The target was the regulatory protein BlaI from Roseburia.

Target sequence: MKNIELSACEEMIMTIIWNNEAELDLAAVMTQTNERYHTAWKPQTVSTFLARAKKKGFLASYQKGRYSYYQPLVSKEEYRKMKLLALLTQFYDNDREAMKKDIMA

Starting antibody Fv, numbered sequentially along each chain (H: marks heavy-chain residues, L: light-chain residues, and target residues have no prefix): VH: QVQLQQSGPELVKPGASVKISCKASGYPFLLFSISWVKQRPGEGPEWIGRISPLDDKISSTGKFKDKATLTADKSSNTAYIHLSSLTSEDSAVYFCARVTHKYIFFYWGQGTTLTVSS VL: DIQMTQSPASLSASVGEAVTITCRLSENVGDSLAWYQQKQGKSPQLLVYRADALLEGVPSRFSGSGSGTQFSLKINSLQPEDFGTYYCQHSNSSTATFGGGTKLEIK

In silico complex, binder last:
Amino acid sequence: MKNIELSACEEMIMTIIWNNEAELDLAAVMTQTNERYHTAWKPQTVSTFLARAKKKGFLASYQKGRYSYYQPLVSKEEYRKMKLLALLTQFYDNDREAMKKDIMA
Amino acid sequence: QVQLQQSGPELVKPGASVKISCKASGYPFLLFSISWVKQRPGEGPEWIGRISPLDDKISSTGKFKDKATLTADKSSNTAYIHLSSLTSEDSAVYFCARVTHKYIFFYWGQGTTLTVSS
Amino acid sequence: DIQMTQSPASLSASVGEAVTITCRLSENVGDSLAWYQQKQGKSPQLLVYRADALLEGVPSRFSGSGSGTQFSLKINSLQPEDFGTYYCQHSNSSTATFGGGTKLEIK
Repeated sequence: MKNIELSACEEMIMTIIWNNEAELDLAAVMTQTNERYHTAWKPQTVSTFLARAKKKGFLASYQKGRYSYYQPLVSKEEYRKMKLLALLTQFYDNDREAMKKDIMA
Repeated sequence: QVQLQQSGPELVKPGASVKISCKASGYPFLLFSISWVKQRPGEGPEWIGRISPLDDKISSTGKFKDKATLTADKSSNTAYIHLSSLTSEDSAVYFCARVTHKYIFFYWGQGTTLTVSS
Repeated sequence: DIQMTQSPASLSASVGEAVTITCRLSENVGDSLAWYQQKQGKSPQLLVYRADALLEGVPSRFSGSGSGTQFSLKINSLQPEDFGTYYCQHSNSSTATFGGGTKLEIK
């Protein structure tokens, strides 16, 4: 089965969006991503990653007045579950105890 | 490039059953619930139910509880609605739609026309 | 059961006019209301969600407003492509309900 995945950079911006209760525009996403991950991304770079996440169906843009904001289309919890199930299936042969042992080590 | 591709039109006799498919692509199928909506000619959409492929959890209206069975096949990224004991009242266009965690219908299939005729 | 009353049921208007469509609900739903456009023979398409969030790509002549039990969709300066049927919709974890629709026709 083929799954569409977020890239590492796309996951970084999605993490910023998921961890905020407030509505975030491009500038806020950029500022907070650079601060959290110690990057120096420019607006064009952040816009590209946001566009890729939108194309993959993880994110939507919406407008209020003249400003655009971002809405995740999947919760962080749902995304985490999918990632965990993928690891369990691919690398642990569905052995939950083996995966739990690695986490607790 | 999210796409929901539904199976083609169905012409069936009263009393029969039919299974309509909704093949999802361009997004991770497990993360998003699929809703099914019925729309008869000249009428508004009517929600049938929703299935979560992640855990196979189903929510539906009581009206369709004994009429419609929702399933999801994770290996083929396909959702199904099975309609039984068909009558002329079941003649409609049936849509699937991808639903967010806030239950908003962002992406819709093209619709499948079901005609129940003797 | 949440009852949704969409008004008017039909509306005739000319290109360039402004129109407003309303949706009233029997219960307070906060901002949990969406608006869809449906062209004849096509599936519904999302325009507005969370009462006033305009989906990217939808023209700015569309705007949503309201909260609680009463919501409106306004279309300023109608264009030929805006004629069709409009539906309001509310959903939560257990149910989804659509309004009865407003058919917007060329005068």

All structures and binding outcomes described here were computed, and none was measured.

The first mutant had glutamate in place of L:Arg50, in CDR-L2. According to the structural model, this left binding to the target about the same. The arginine had hydrogen-bonded to target Gln71 while sitting near the like charge of Lys64. Glutamate removed that repulsion and still bonded to Gln71, as L:Tyr49 now did too, but it formed no salt bridge with Lys64. The starting design remained the running best.

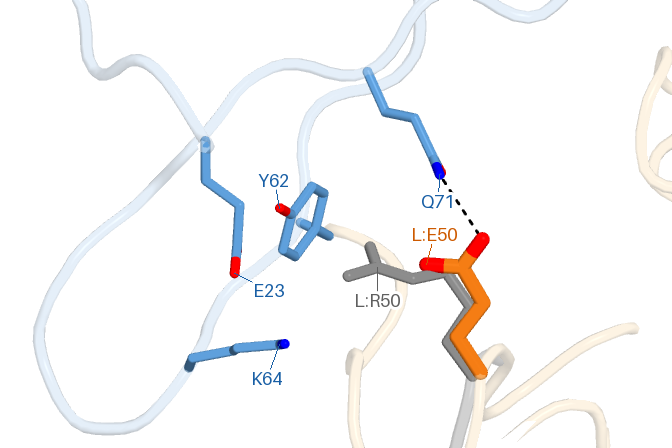
Glutamate (new side chain, orange) in place of L:Arg50 (old side chain, gray), with target Glu23, Tyr62, Lys64 and Gln71 in blue. Each close-up shows one of several predicted models, with close polar atoms joined by dashes; only those that persist from model to model count as bonds in the text.

With lysine in place of the framework residue L:Tyr49, predicted affinity went down. The tyrosine had rested against target Tyr62 and Gln71, and a flexible, charged chain was probably a poor substitute for its ring. The mutant could not be placed reliably on the target, and the swap was dropped.

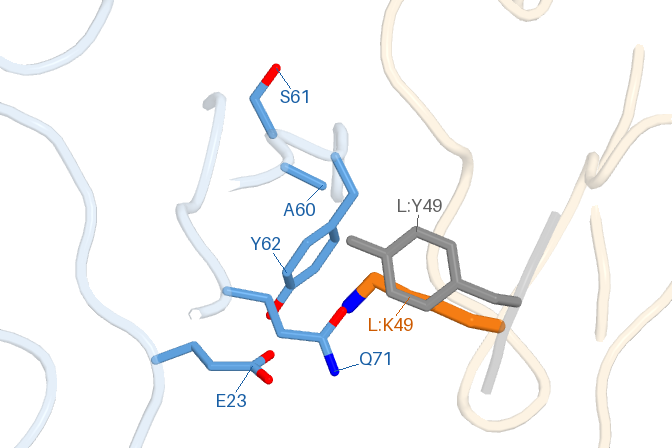
Lysine in place of L:Tyr49, near target Tyr62 and Gln71.

With phenylalanine in place of H:Leu31, in CDR-H1, the modelled association seemed to deteriorate. Leucine had nestled among target Phe58, Val74, Glu78, Tyr79 and Met82. No dependable pose emerged for the mutant, but this largely hydrophobic patch may have lacked room for a rigid ring. Leucine stayed.

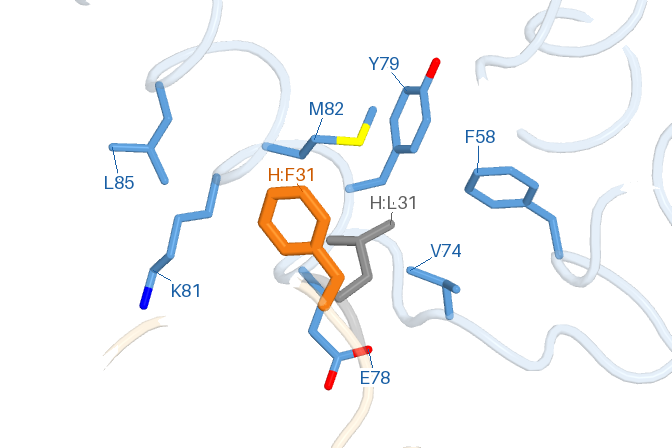
Phenylalanine in place of H:Leu31, among target Phe58, Val74, Glu78, Tyr79 and Met82.

A mutant with tryptophan in place of H:Thr100, in CDR-H3, was expected to come out behind the running best if tested. The small threonine had lain against target Leu73. Crowding by the much larger indole was a plausible cause, although the bound arrangement was uncertain. The swap was not kept.

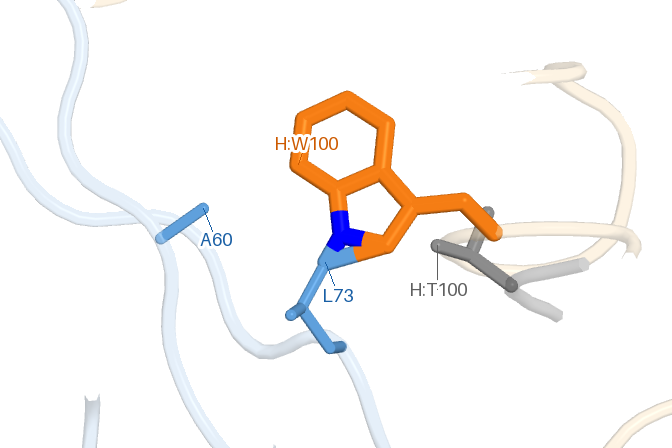
Tryptophan in place of H:Thr100, with target Ala60 and Leu73.

According to the structural model, valine in place of L:Glu56, in CDR-L2, decreased binding. Glutamate had formed a salt bridge with target Lys54 and lain against Ser61, hydrogen-bonding to it through both backbone and side chain. Valine's own contacts were unresolved, but it could supply neither the charge nor the side-chain bond, which probably explained the loss. It was set aside.

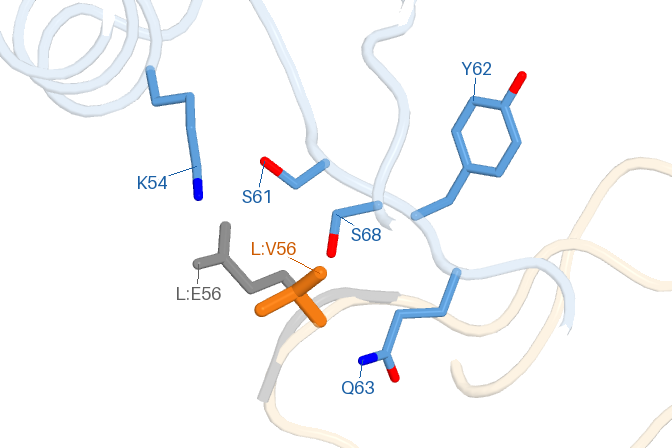
Valine in place of L:Glu56, near target Lys54, Ser61 and Gln63.

With histidine in place of the same L:Glu56, computed affinity fell, and no trustworthy pose was found. Histidine can hydrogen-bond but has no negative charge to offer target Lys54, suggesting that polarity alone was not enough. Glutamate stayed.

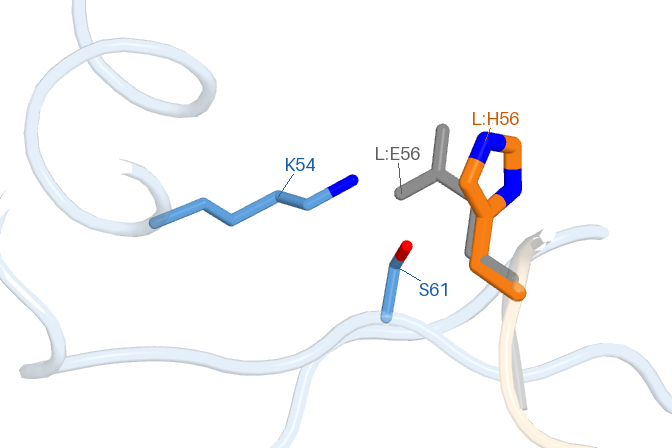
Histidine in place of L:Glu56, with target Lys54 and Ser61.

With glutamate in place of H:Gly26, in CDR-H1, the predicted association seemed to hold. Glycine had only grazed target Ile4, Lys55 and Lys56, and glutamate merely brushed Ile4 and Lys56. The new charge formed no salt bridge despite the nearby lysines, and the running best was unchanged.

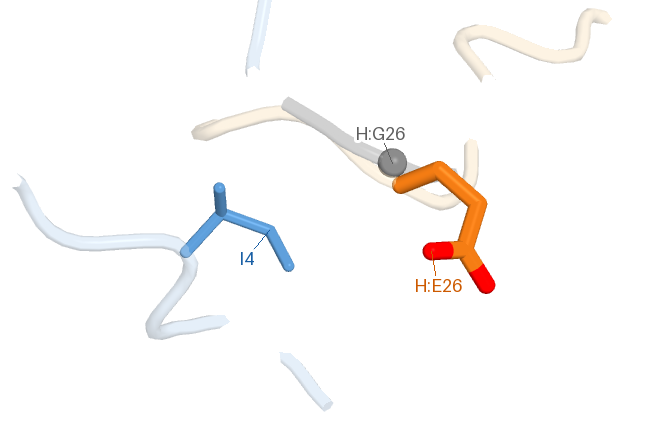
Glutamate in place of H:Gly26, beside target Ile4.

The next mutant combined phenylalanine in place of H:Gly26 with tyrosine in place of L:Ala53. If tested, it was expected to trail the running best. The glycine had been at the fringe of the interface, while the alanine, in CDR-L2, had sat against target Tyr62. Either new ring might have been too bulky, but the pose was uncertain and their effects could not be separated. Neither was kept.

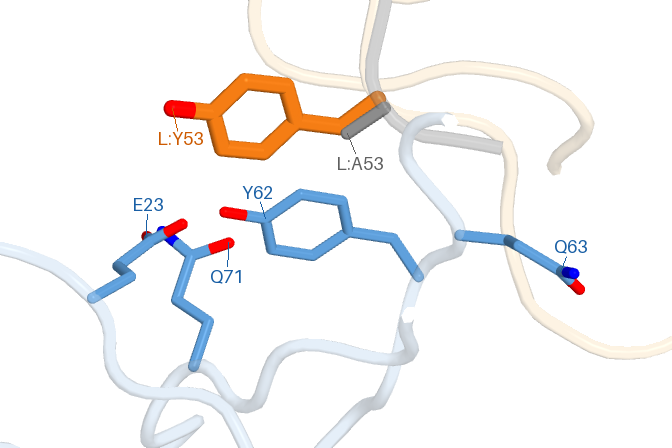
Tyrosine in place of L:Ala53, near target Glu23, Tyr62, Gln63 and Gln71.

According to the structural model, threonine in place of H:Pro28 together with tryptophan in place of H:Phe32 decreased binding. In CDR-H1, the proline had touched target Phe58, and the phenylalanine had covered Leu73 and Val74. A looser loop or an oversized ring could have disturbed that fit, though there was no reliable structure to tell which. Both swaps were dropped.

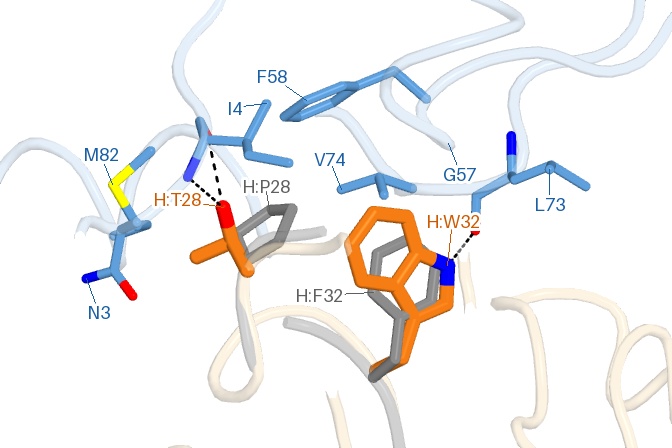
Threonine in place of H:Pro28 and tryptophan in place of H:Phe32, with target Phe58, Leu73 and Val74.

With methionine in place of H:Leu54, in CDR-H2, predicted affinity went up. Leucine had met Lys81 and Leu85 on a target helix, whereas methionine lay against Met82 and Leu85. Its longer, unbranched chain seemed better able to reach the hydrophobic face of that helix. This mutant became the running best.

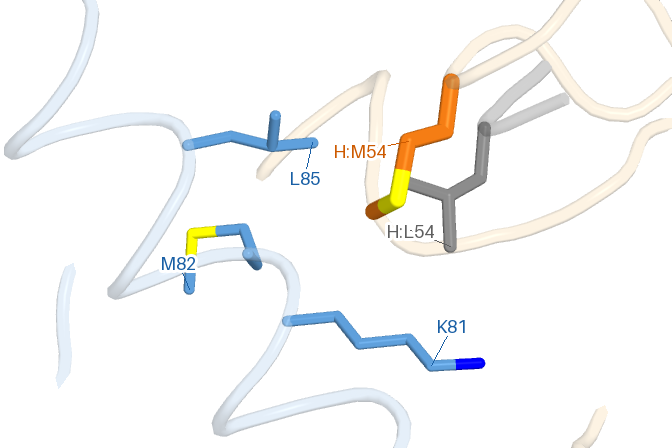
Methionine in place of H:Leu54, with target Lys81, Met82 and Leu85.

With tyrosine in place of each of H:Leu31, H:Phe32 and H:Met54, and leucine in place of L:Glu56, the modelled association seemed to deteriorate sharply. The heavy-chain residues had covered target Phe58, Leu73, Val74, Tyr79, Met82 and Leu85, and the glutamate had paired with Lys54. Pressing hydroxyl-bearing rings onto a greasy surface while removing a salt bridge was probably costly, but no credible pose emerged and no single swap could be blamed. None was kept.

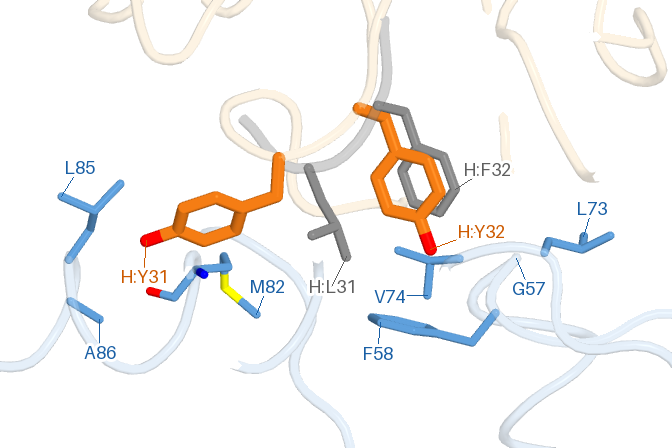
Tyrosines in place of H:Leu31 and H:Phe32, laid onto the earlier design's pose, with target Phe58, Leu73, Val74 and Met82.

A mutant with aspartate in place of H:Thr100 was expected to come out ahead of the running best if tested. Aspartate leaned on target Leu73 as threonine had, and neighbouring H:His101 gained a hydrogen bond to the backbone of Pro72. Unlike tryptophan, this short residue may have helped CDR-H3 settle against the target, though it formed no salt bridge itself. It was carried forward alongside H:Met54.

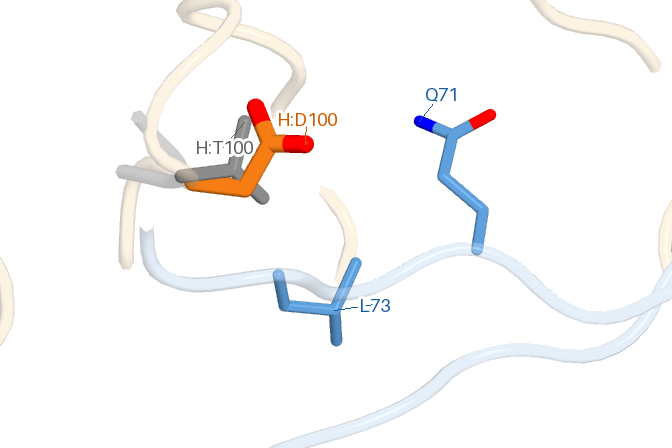
Aspartate in place of H:Thr100, with target Gln71 and Leu73.

According to the structural model, valine in place of H:Pro28 plus threonine in place of H:Ile104 increased binding. In the running best, the proline had contacted target Ile4, Phe58 and Met82; valine contacted Ile4, Glu5 and Phe58. Position H:104, in CDR-H3, had no lasting contact before or after, so any effect there was presumably indirect. The gain could be credited only to the pair, and both swaps were kept.

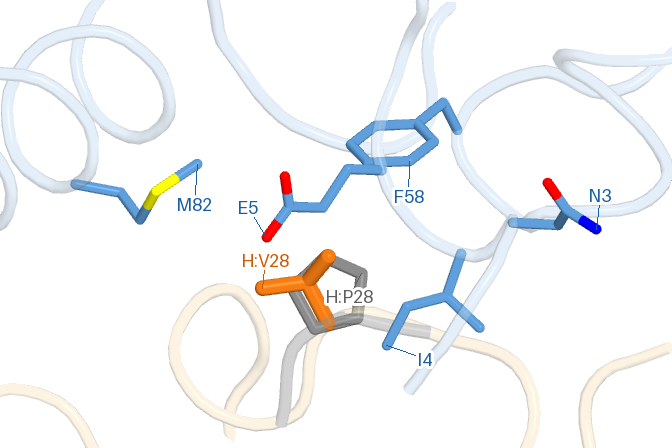
Valine in place of H:Pro28, near target Ile4, Glu5, Phe58 and Met82.

The next mutant had arginine in place of H:Tyr27, leucine in place of H:Met54, proline in place of H:Asp100 and glutamine in place of L:Leu54. Under these swaps, predicted affinity went down steeply. Arginine pressed against target Lys56, which the tyrosine had only skimmed, proline still met Leu73, and glutamine preserved the backbone hydrogen bond to Gln63. However, H:Leu54 touched only Lys81, giving up Met82 and Leu85, while H:Leu31 lost Tyr79 and H:Phe106 lost Ala60. This thinning of hydrophobic contact was a likely cause, and the whole set was discarded.

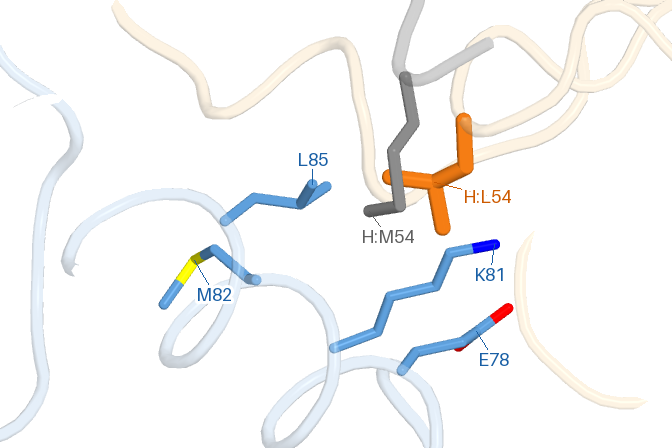
Leucine in place of H:Met54, with target Glu78, Lys81, Met82 and Leu85.

With leucine in place of L:Glu56, now on its own, the computed association seemed to deteriorate. Leucine kept the backbone hydrogen bond to target Ser61 and lay against Ser61 and Gln63, but the Lys54 salt bridge and the side-chain bond to Ser61 were gone. Together with valine and histidine, this pointed to a need for the carboxylate. Glutamate was retained.

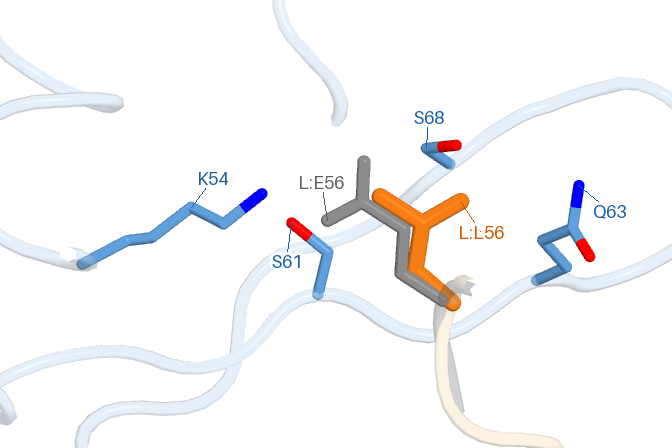
Leucine in place of L:Glu56, near target Lys54, Ser61 and Gln63.

Another mutant carried isoleucine in place of H:Leu30, alanine in place of H:Ser33, glycine in place of H:Tyr103 and isoleucine in place of L:Leu54. If tested, it was expected to finish ahead of the running best. H:Ile30 settled against target Met82, which the leucine had scarcely reached, and H:Arg98 gained close contact with Gly57. Positions H:33 and H:103 made no persistent contact in either form, and L:Ile54 kept the backbone bond to Gln63. The closer fit at Met82 may have helped, but no swap was isolated. All four entered the running best.

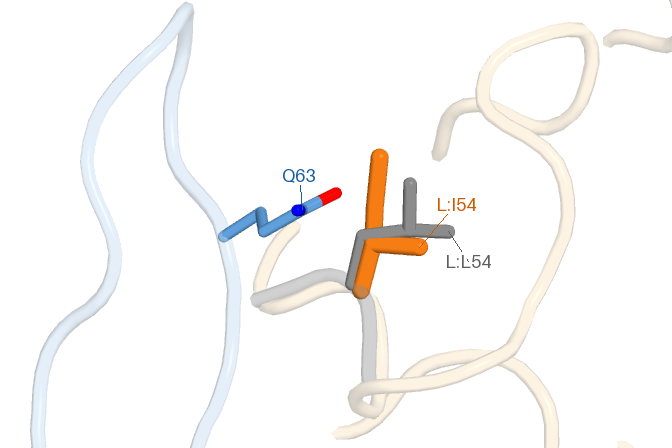
Isoleucine in place of L:Leu54, beside target Gln63.

Next came asparagine in place of H:Val28, serine in place of H:Ala33, phenylalanine in place of H:His101 and leucine in place of L:Ile54. According to the structural model, this set decreased binding. Asparagine touched target Asn3 and hydrogen-bonded to the Ile4 backbone, but gave up valine's packing against Ile4, Glu5 and Phe58. Phenylalanine lay along Pro72 to Ser75, keeping the backbone bond to Leu73 while losing histidine's bond to Pro72. H:Ser33 had no steady partner, and L:Leu54 still bonded to Gln63. Elsewhere, H:Asn77 gained contact with Met1 and H:Arg98 lost its packing against Gly57. Leaving Phe58 may have mattered, though the swaps could not be disentangled, and none was kept.

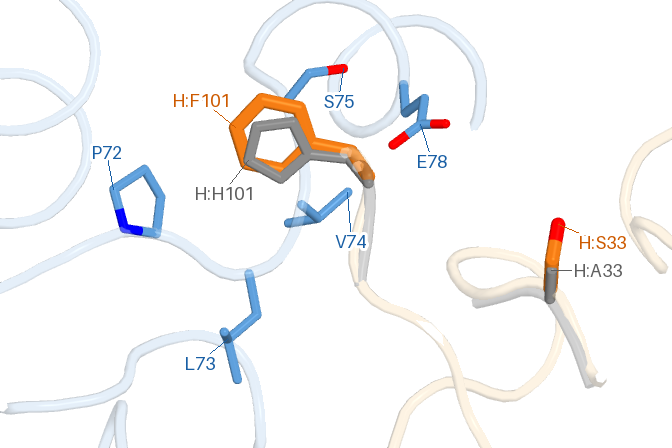
Phenylalanine in place of H:His101 and serine in place of H:Ala33, with target Pro72, Leu73, Val74 and Ser75.

With aspartate in place of H:His101, predicted affinity held about steady. Aspartate retained the backbone bond to target Leu73 and the contacts with Val74 and Ser75, but lost the Pro72 hydrogen bond and the packing against Leu73. The Pro72 bond therefore seemed dispensable, and may not have explained the earlier gain from H:Asp100. Histidine stayed.

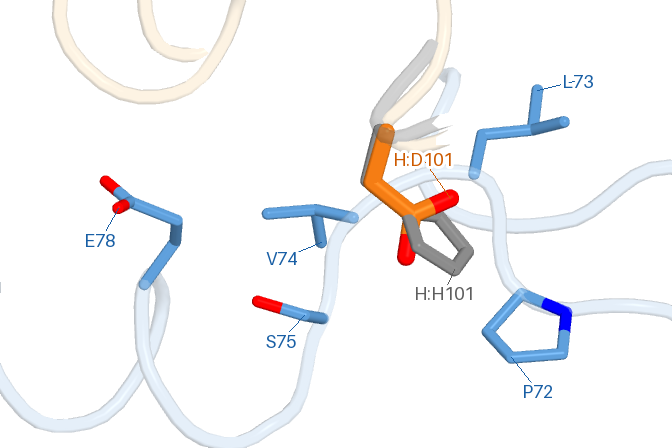
Aspartate in place of H:His101, with target Pro72, Leu73, Val74, Ser75 and Glu78.

The best design overall differed from the start by H:Val28, H:Ile30, H:Ala33, H:Met54, H:Asp100, H:Gly103, H:Thr104 and L:Ile54. It was predicted to bind far better than the starting design, and its interface was modelled with confidence.

Its sequence: VH: QVQLQQSGPELVKPGASVKISCKASGYVFILFAISWVKQRPGEGPEWIGRISPMDDKISSTGKFKDKATLTADKSSNTAYIHLSSLTSEDSAVYFCARVDHKGTFFYWGQGTTLTVSS VL: DIQMTQSPASLSASVGEAVTITCRLSENVGDSLAWYQQKQGKSPQLLVYRADAILEGVPSRFSGSGSGTQFSLKINSLQPEDFGTYYCQHSNSSTATFGGGTKLEIK

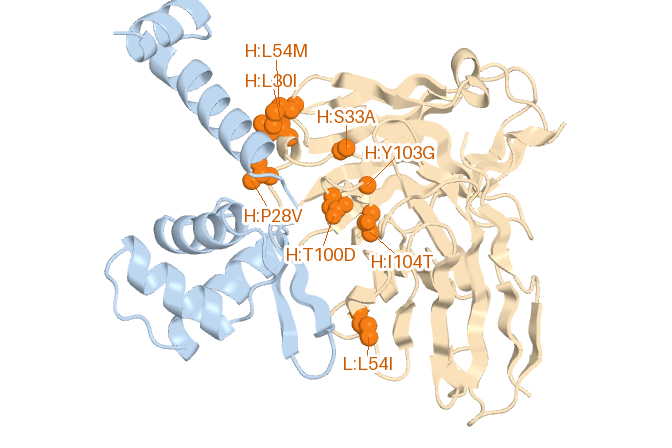
The whole final complex, with the target in pale blue, the binder in pale orange and the side chains that differ from the start as orange spheres.

Against this target, the predictions favored aliphatic side chains over the hydrophobic surface around Phe58, Val74, Tyr79, Met82 and Leu85. That meant leucine at H:31 and flexible methionine at H:54, with H:Val28 and H:Ile30 supported only as parts of combined swaps. Around target Leu73, the favored design kept the rings of H:Phe32 and H:Phe106, a short aspartate at H:100 and a backbone hydrogen bond from H:101, where histidine and aspartate served about equally. H:Arg98 held the backbone of target Gly57.

On the light chain, the predictions most clearly favored glutamate at L:56, facing target Lys54 and Ser61. L:Tyr49 and L:Ala53 rested on Tyr62, the backbone of L:54 bonded to Gln63, and L:Asp52 paired with Lys64, while L:50 tolerated either charge. The swaps to avoid, by these predictions, were those that removed the carboxylate at L:56, put lysine at L:49, or brought a bulky aromatic ring to H:31 or H:100.